Designing a nanobody against a Streptomyces DUF3558 protein

The surface that the binder covers is a stretch of β-strands with neighbouring loops, where aromatic, polar and charged side chains lie close together. It belongs to a DUF3558 domain-containing protein from Streptomyces, and the sequence shown may be just one domain. Every structure and binding effect described here is computed rather than measured.

Target sequence: MISEPELVGGDGDVPIPPFSHGPAPAVEPEPDGERRAARRPWLWALGGALVASALWAGGLYAYQAVGPDLGGYRTPDDLCDEAELAALSTAFGKRDGASQEMHEVHEALDQVQCSVTFASGEQSFGADLSYALHKKTDPGPEFEPAETAPSWDDWEWEPVAGVGERAFYAQDDEGFAGLKVLDGQAVLTLFVSIHTEYDPETGEEPPEPDASAMSGAKDLMVEDMKTLMAGLRH

The binder is a nanobody (VHH) of 117 residues, and it starts as: QLQLVESGGGLVQAGGSLRLSCTASGSAFLSGWFRQGPGKEREFVASIYWFSGTTYYVDSVKGRFTISRDNAKNTLYLQMNSLKSEDTAVYYCAAKDIFGISNKIHWGKGTRVTVSS

Predicted complex (target, then binder):
């Protein structure tokens, strides 16, 4: 309602003190102007504001510099060195080869991949590993299979207890299985498959995969995932 | 960013062959081909896991189509043999970037294939 009158300069306080009636000098208009008393209070306010701003900026900088807790997870130079996959080897045969397919280290996200081949008689098996370490943002909200963590084969991902914070498993009847794990800032994916590659030189159609070879793969994949996760942590 | 560009579509007579190409601008774990015929929903055709080389096909193309990759060129191929008029569609390259925190499917713009009688 009212613009509050600025008691600028002190004309508001009628001094009761008897000494106060030095009237001739008091004719000067803006009281606080010549007193410069207003500049003293506002100088302290300005100083306080600068100090508060510096403390807030310092606090914000320190908060940003800490980053999230990575849970002891590290990014290996070669993911294949961590991918023993010993449990899977009991079912699929000896590791026949391994190749690191990706190693990307960035300020916000590290991503590494390993492809492993197993030698097993007449069928060939493979495992594809992916490890992502999120160093700035929480991957949890986007990990939810409530987004219907899609596969273009319309897989039904089921929860798996006892590995990481959250984990999901799926298997089809064509010789493919997948395990996805979230553990804090780490996201790990393991895919296992029966090799069905067509040989263009012979023109022979690939044999139908024997999906029964994937029986019990879930437990083996979980065991190897736990071993891998332990190896990636300090 | 993963980007996909298809090429190799065109007009071909029934019984003929055509080879589609899809060049990627990034890494993908699962790659494949889908198609959409006139007035139909998009359907799966073939896929390949980039590193293991494991392949999958829809039944209607088994023995006629071959999916393959060339890692040096970062290129996915679909060799289409013994083409039928039912194969007429816009063919889309698709890839899944499993390294992203979302399991988003990336799509190319499509290349048209027409099989004449």

Numbering runs sequentially along each chain and follows no antibody scheme. Each variant is made from, and compared with, the best design so far, called the reference. The first reference is the starting design, which cannot be placed on the target with confidence.

Problem. What happens with S31M, at the end of the binder's first variable loop (CDR1), together with I105V, in its third (CDR3)?

Solution. This variant is expected to be a stronger binder. A defined pose appears, with V105 resting against target W152 and M31 grazing the same residue. Nonpolar side chains suit the broad face of a tryptophan, though neither replacement can be credited alone. Both enter the reference.

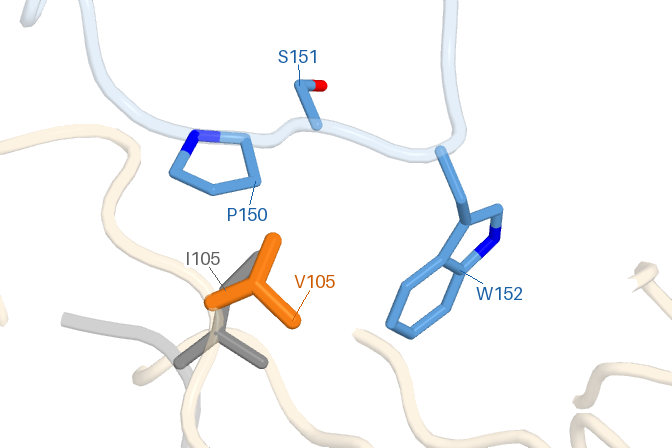
I105V is shown near target P150, S151 and W152, with the old side chain gray, the new one orange and target residues blue. Here and below, any dashes link polar atoms that lie close in one sampled model; the text goes by what most predictions agree on, which may be fewer bonds.

Problem. What does a larger side chain do at the base of CDR3, in A95F?

Solution. The expected result is a weaker binder. A95 lies at the edge of contact with target W152, and with F95 the pose becomes uncertain. The ring may crowd the base of the loop. Alanine stays.

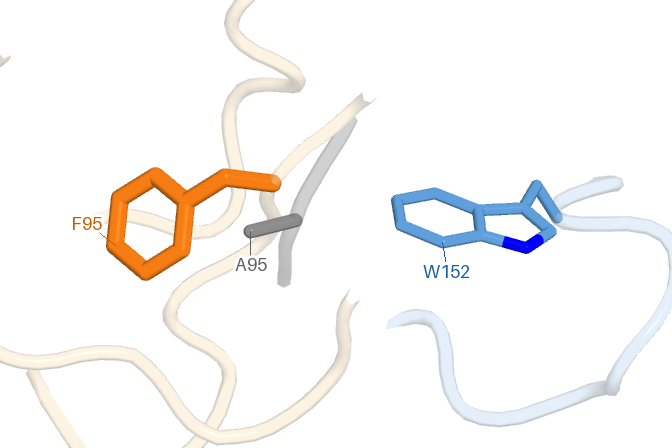
A95F is shown beside target W152.

Problem. How does the design respond to F99G, in the middle of CDR3?

Solution. It is expected to be a much weaker binder. F99 lies against target M102, Q111, V112, S130 and Y131, all on strands, whereas the glycine variant has no reliable placement. Removing the ring probably takes away an anchor and may also loosen the loop. The reference keeps F99.

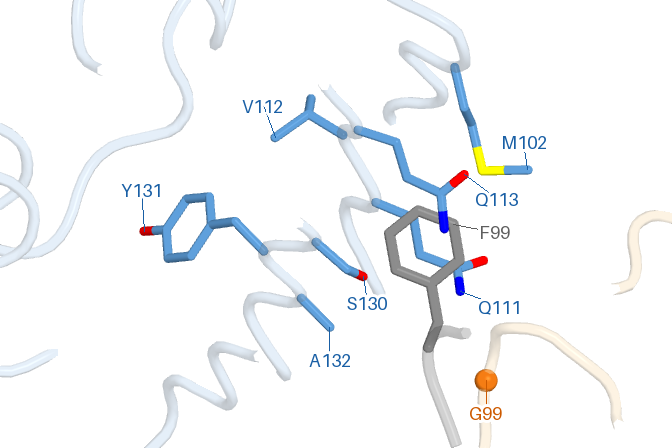
F99G is shown among target M102, Q111, V112, S130 and Y131.

Problem. What follows from S52P and T54N in CDR2, combined with S102N in CDR3?

Solution. A much stronger binder is predicted. S52 only skims target D128, S193 and H195, while P52 sits against H195. T54 leans on target F176, while N54 lies along target H195 and T196, hydrogen-bonding to T196 and to the backbone of I194 and T196. An amide, being both donor and acceptor, is well suited to exposed backbone.

In CDR3, the faint contacts of S102 give way to a hydrogen bond from the N102 backbone to target K180. Binder F51 also moves from target E101 and Q113 to S115, V116 and G126. The replacements' contributions cannot be separated, and all three are carried forward.

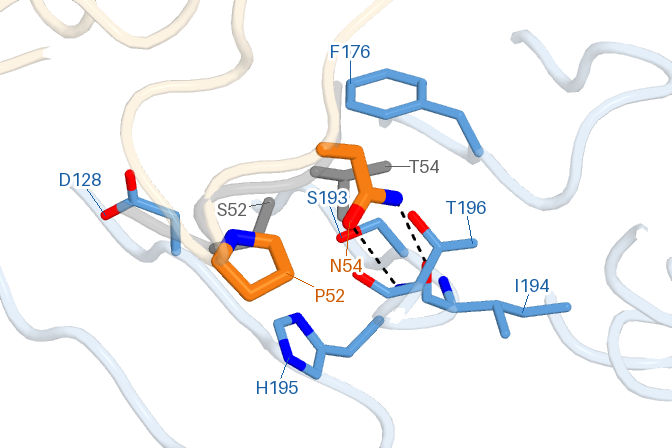
T54N and S52P are shown with target D128, F176 and S193 to T196.

Problem. Next to CDR2, what is the effect of Y56I?

Solution. Predicted binding is about the same. Y56 touches target E174, and I56 finds no lasting partner, while binder Y49 gains contact with target W155. The E174 contact seems to be minor or easily offset. The reference is unchanged.

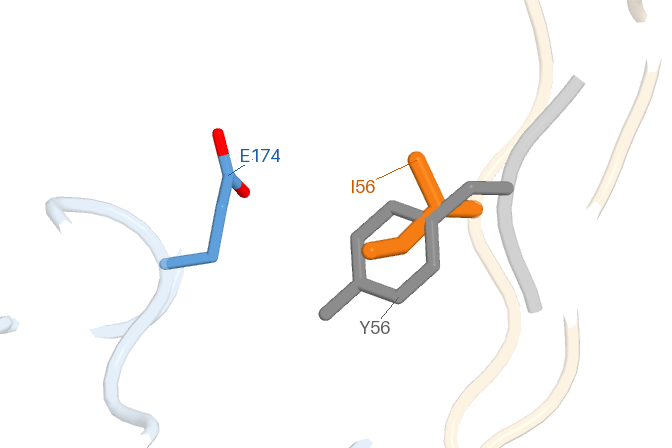
Y56I is shown beside target E174.

Problem. What if S27M in CDR1 is paired with F99L in CDR3?

Solution. The pair is expected to make a far weaker binder. M27 trades the serine's hydrogen bond to target Q113 for contact with target M102. L99 keeps only target Q111 from the wide patch that F99 covers. The backbone hydrogen bonds from binder I98 to target S130 and from binder N102 to target K180 also vanish. Loss of the ring is a likely cause, given F99G, but S27M may contribute. Neither is kept.

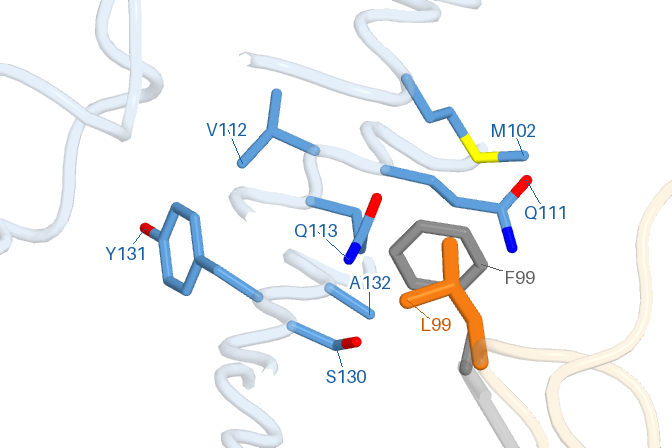
F99L is shown with target M102, Q111 to Q113, S130 and Y131.

Problem. Leucine and isoleucine differ only in where they branch, so what comes of I101L in CDR3?

Solution. The variant is expected to be a stronger binder, and it becomes the reference. Like I101, L101 lies against target P139, E142 and F143, but it also reaches target V187 and forms a backbone-to-backbone hydrogen bond with target E144. Branching farther from the main chain may let the loop settle closer. These gains apparently outweigh the loss of binder F99's contacts with target Q113 and Y131, and of binder N102's bond to target K180.

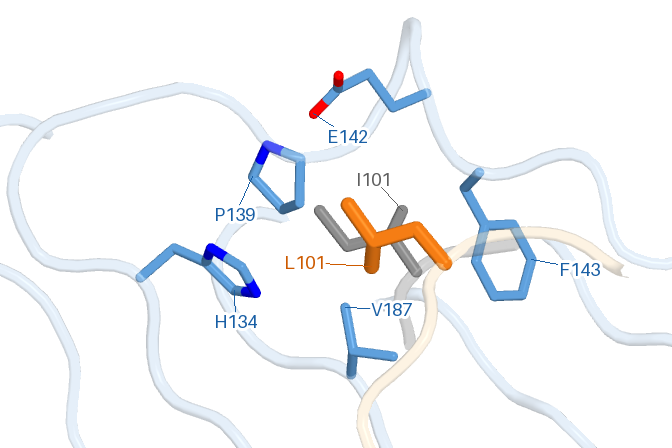
I101L is shown with target H134, P139, E142, F143 and V187.

Problem. What happens when K96I removes a positive charge from CDR3?

Solution. An about equally strong binder is expected. K96 lies along target W152 and forms a salt bridge with target D153, and I96 retains only the tryptophan contact. Meanwhile binder F44 meets W152, and binder N103 hydrogen-bonds to target K180 and the backbone of target P145, perhaps making up for the bridge. K96 stays.

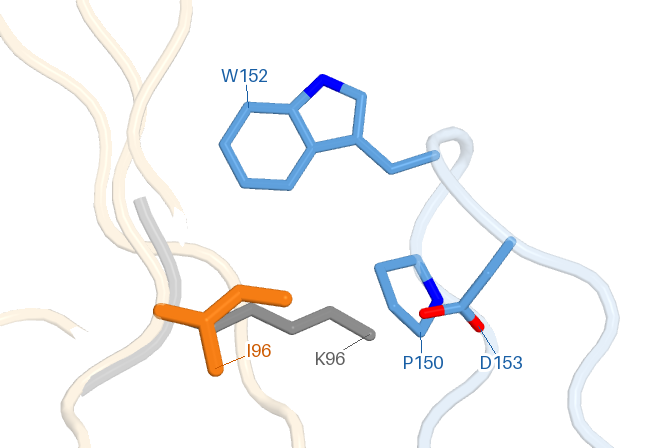
K96I is shown near target P150, W152 and D153.

Problem. How does a variant fare with a replacement in each loop: L30W, Y49I and L101Y?

Solution. It is expected to be a much weaker binder. The pose shifts: W30 keeps target W152 and adds P150, while I49 keeps target F176 but exchanges W155 for P150. Y101 touches target H134 and V187, giving up P139, E142, F143 and the backbone bond to E144. Binder S47 and A94 come away from target W152. The larger rings may push the binder out of position, though no single cause is isolated. The reference stands.

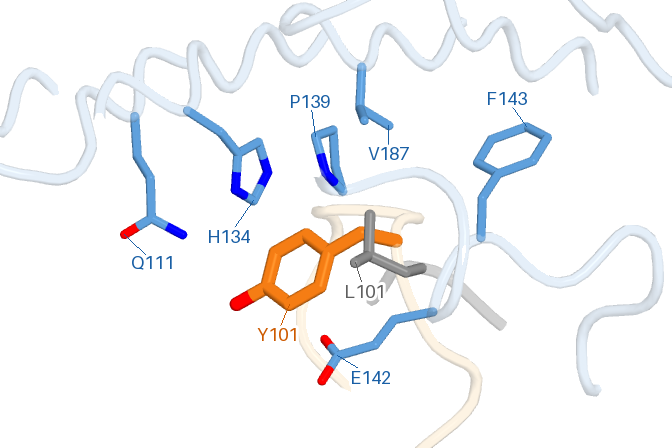
L101Y is shown with target H134, P139, E142, F143 and V187.

Problem. Within CDR3, what do I98E and L101V do together?

Solution. They leave predicted binding roughly unchanged. E98 preserves the isoleucine's contacts with target Q113 and S130, including the backbone hydrogen bond to S130, but brings its negative charge near target D128. The shorter V101 loses target V187 and the bond to E144. In possible compensation, binder F99 regains target Q113 and the backbone of binder G100 bonds to target K180. Neither replacement is adopted.

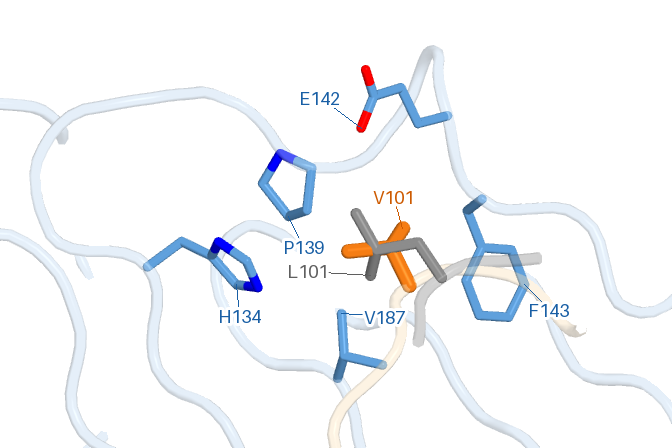
L101V is shown among target P139, E142, F143 and V187.

Problem. What results from S27T and F29R in CDR1, with F51I in CDR2?

Solution. The prediction is a far weaker binder. Position 27 has little contact to lose. F29, however, lies on target W155 and F191, which R29 leaves for a salt bridge with target D128. F51 spreads over target S115, V116 and G126 to D128, whereas I51 only brushes the surface. The salt bridge from binder K62 to target E205 also goes. The new charge pair seems a poor exchange for the lost aromatic packing, and the variant is set aside.

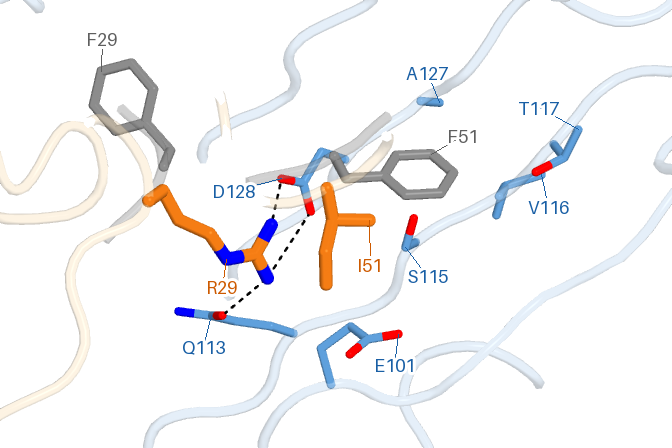
F51I and F29R are shown with target S115, V116, A127 and D128.

Problem. What does an acid do at the start of CDR2, in Y49E?

Solution. This binder is expected to be about as strong as the reference. Y49 rests on target W155 and F176, while E49 hydrogen-bonds to target S193 instead, and binder P52 gains contact with target G126 and S193. The tyrosine ring appears dispensable, but the replacement is not taken up.

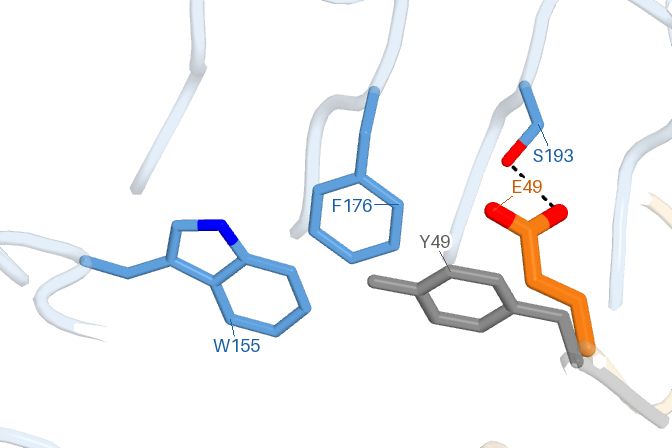
Y49E is shown with target W155, F176 and S193.

Problem. What about L30D, N54R and F99L, spread across the three loops?

Solution. A much weaker binder is expected, and no dependable pose remains. In the reference, L30 touches target W152, N54 bonds to target I194 and T196, and F99 covers the strands around target Q111. All these contacts are put at risk at once, so the blame cannot be divided. None of the replacements is kept.

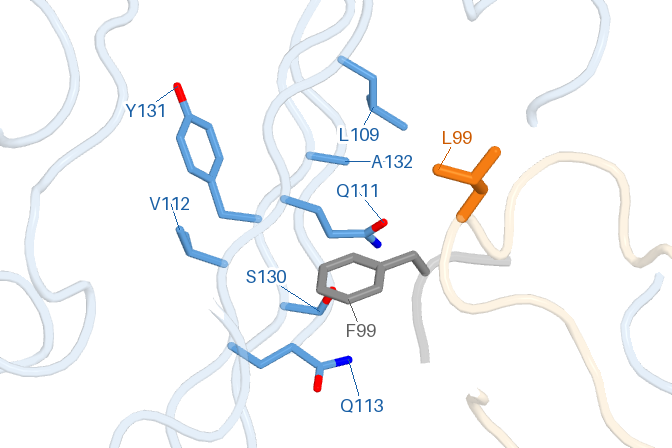
F99L is shown near target L109, Q111, V112 and S130.

Problem. How does one ring compare with another in the CDR3 replacement F99H?

Solution. The histidine variant is expected to be a far weaker binder. H99 hydrogen-bonds to target Q111 and still touches S130, but loses target M102 and V112. Binder F51, I98 and N102 also lose contacts. Taken with the glycine and leucine variants, this suggests that the site needs a large, flat, nonpolar side chain. F99 remains.

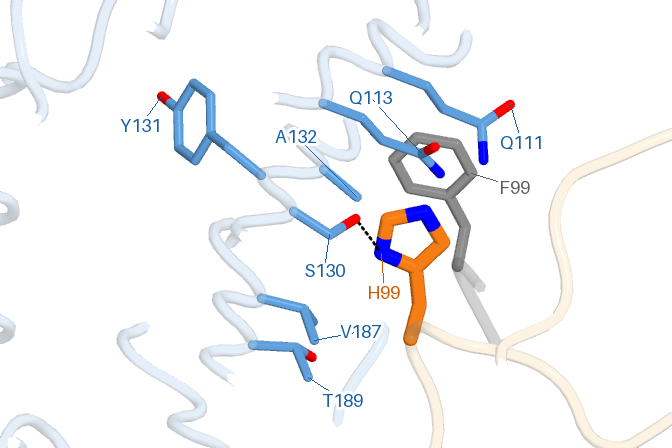
F99H is shown with target Q111, Q113, S130 and Y131.

Problem. What is the outcome of F29W in CDR1, Y56V beside CDR2 and N102G in CDR3?

Solution. Together they are expected to give a much weaker binder. W29 keeps target W155 and F191 and adds F176, while V56 loses a marginal contact with target E174. G102 exchanges packing against target E144 for a backbone bond to K180. Binder K96 loses its salt bridge to target D153, but K96I tolerates that loss, so the contacts do not explain so large a drop. The reference is retained.

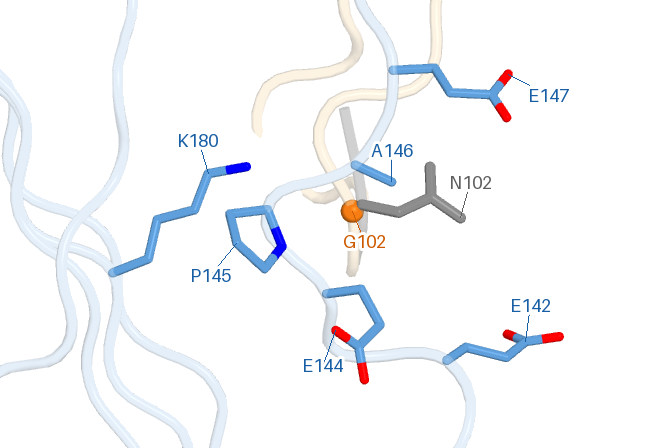
N102G is shown with target E142, E144, P145 and K180.

Problem. What happens with an aliphatic side chain in CDR2, in Y49L?

Solution. This variant is expected to be a stronger binder. L49 keeps the tyrosine's contact with target F176 and lets go of W155, while binder P52 gains target G126. Glutamate allows that gain too but loses F176, so leucine may help by letting the loop settle while preserving nonpolar contact. Y49L joins the reference.

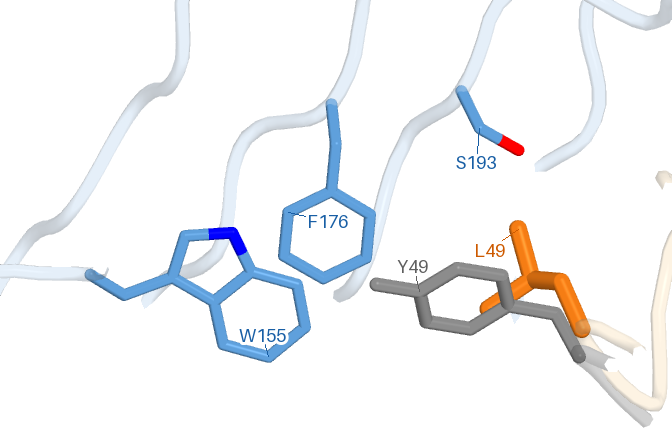
Y49L is shown beside target W155, F176 and S193.

Problem. How does the design take L30H in CDR1, S47D just before CDR2 and L101K in CDR3?

Solution. It is predicted to be a far weaker binder, with no trustworthy placement. In the reference, L30 and S47 both lie against target W152, and L101 nestles among target H134, P139, E142, F143 and V187. Burying polar or charged groups at these sites is probably costly, even with acidic residues near the lysine. The replacements are dropped.

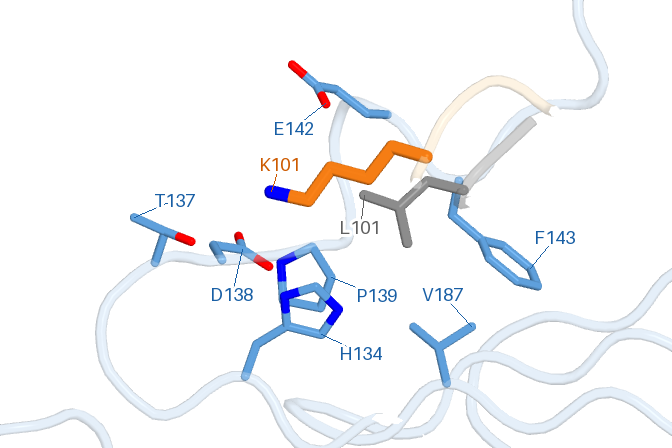
L101K is shown with target H134, P139, E142, F143 and V187.

The best design overall carries S31M, Y49L, S52P, T54N, I101L, S102N and I105V. Its interface is modelled with confidence, and it is expected to be a much stronger binder than the starting design.

Final sequence: QLQLVESGGGLVQAGGSLRLSCTASGSAFLMGWFRQGPGKEREFVASILWFPGNTYYVDSVKGRFTISRDNAKNTLYLQMNSLKSEDTAVYYCAAKDIFGLNNKVHWGKGTRVTVSS

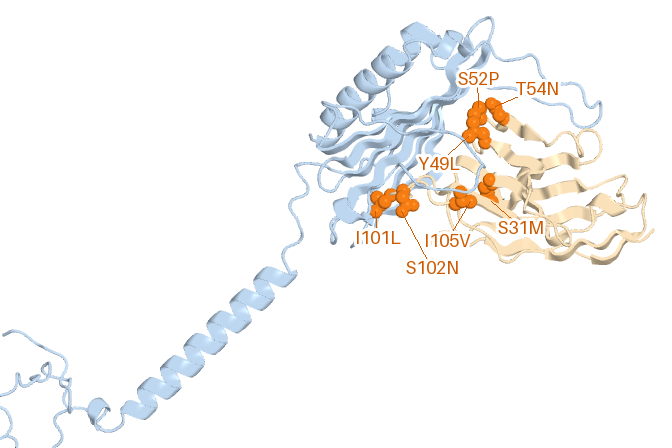
The whole final complex is shown with the target pale blue, the binder pale orange and the side chains that differ from the start as orange spheres.

What, then, does this target want? The predictions favor nonpolar rings laid against its strands. The clearest case is binder F99, on target M102, Q111, V112 and S130. Binder F51, over target S115, V116 and G126 to D128, and binder F29, on target W155 and F191, appear to serve similarly, though they are changed only in combinations.

They also favor leucine at binder position 101, between target F143, V187 and their neighbours, and at position 49, against target F176. Target W152 is best surrounded by a largely nonpolar group that includes binder L30, F34, F44, A94 and V105, with position 95 kept small. Binder P52, N54 and N102 are favored as a set, with the N54 amide bonding to target I194 and T196.

Binder positions 56 and 96, and perhaps 98, leave some freedom. The predictions argue against a smaller or more polar side chain at 99, and against combinations that strip the rings from 29 and 51 or bring charges or bulky rings to 30 and 101.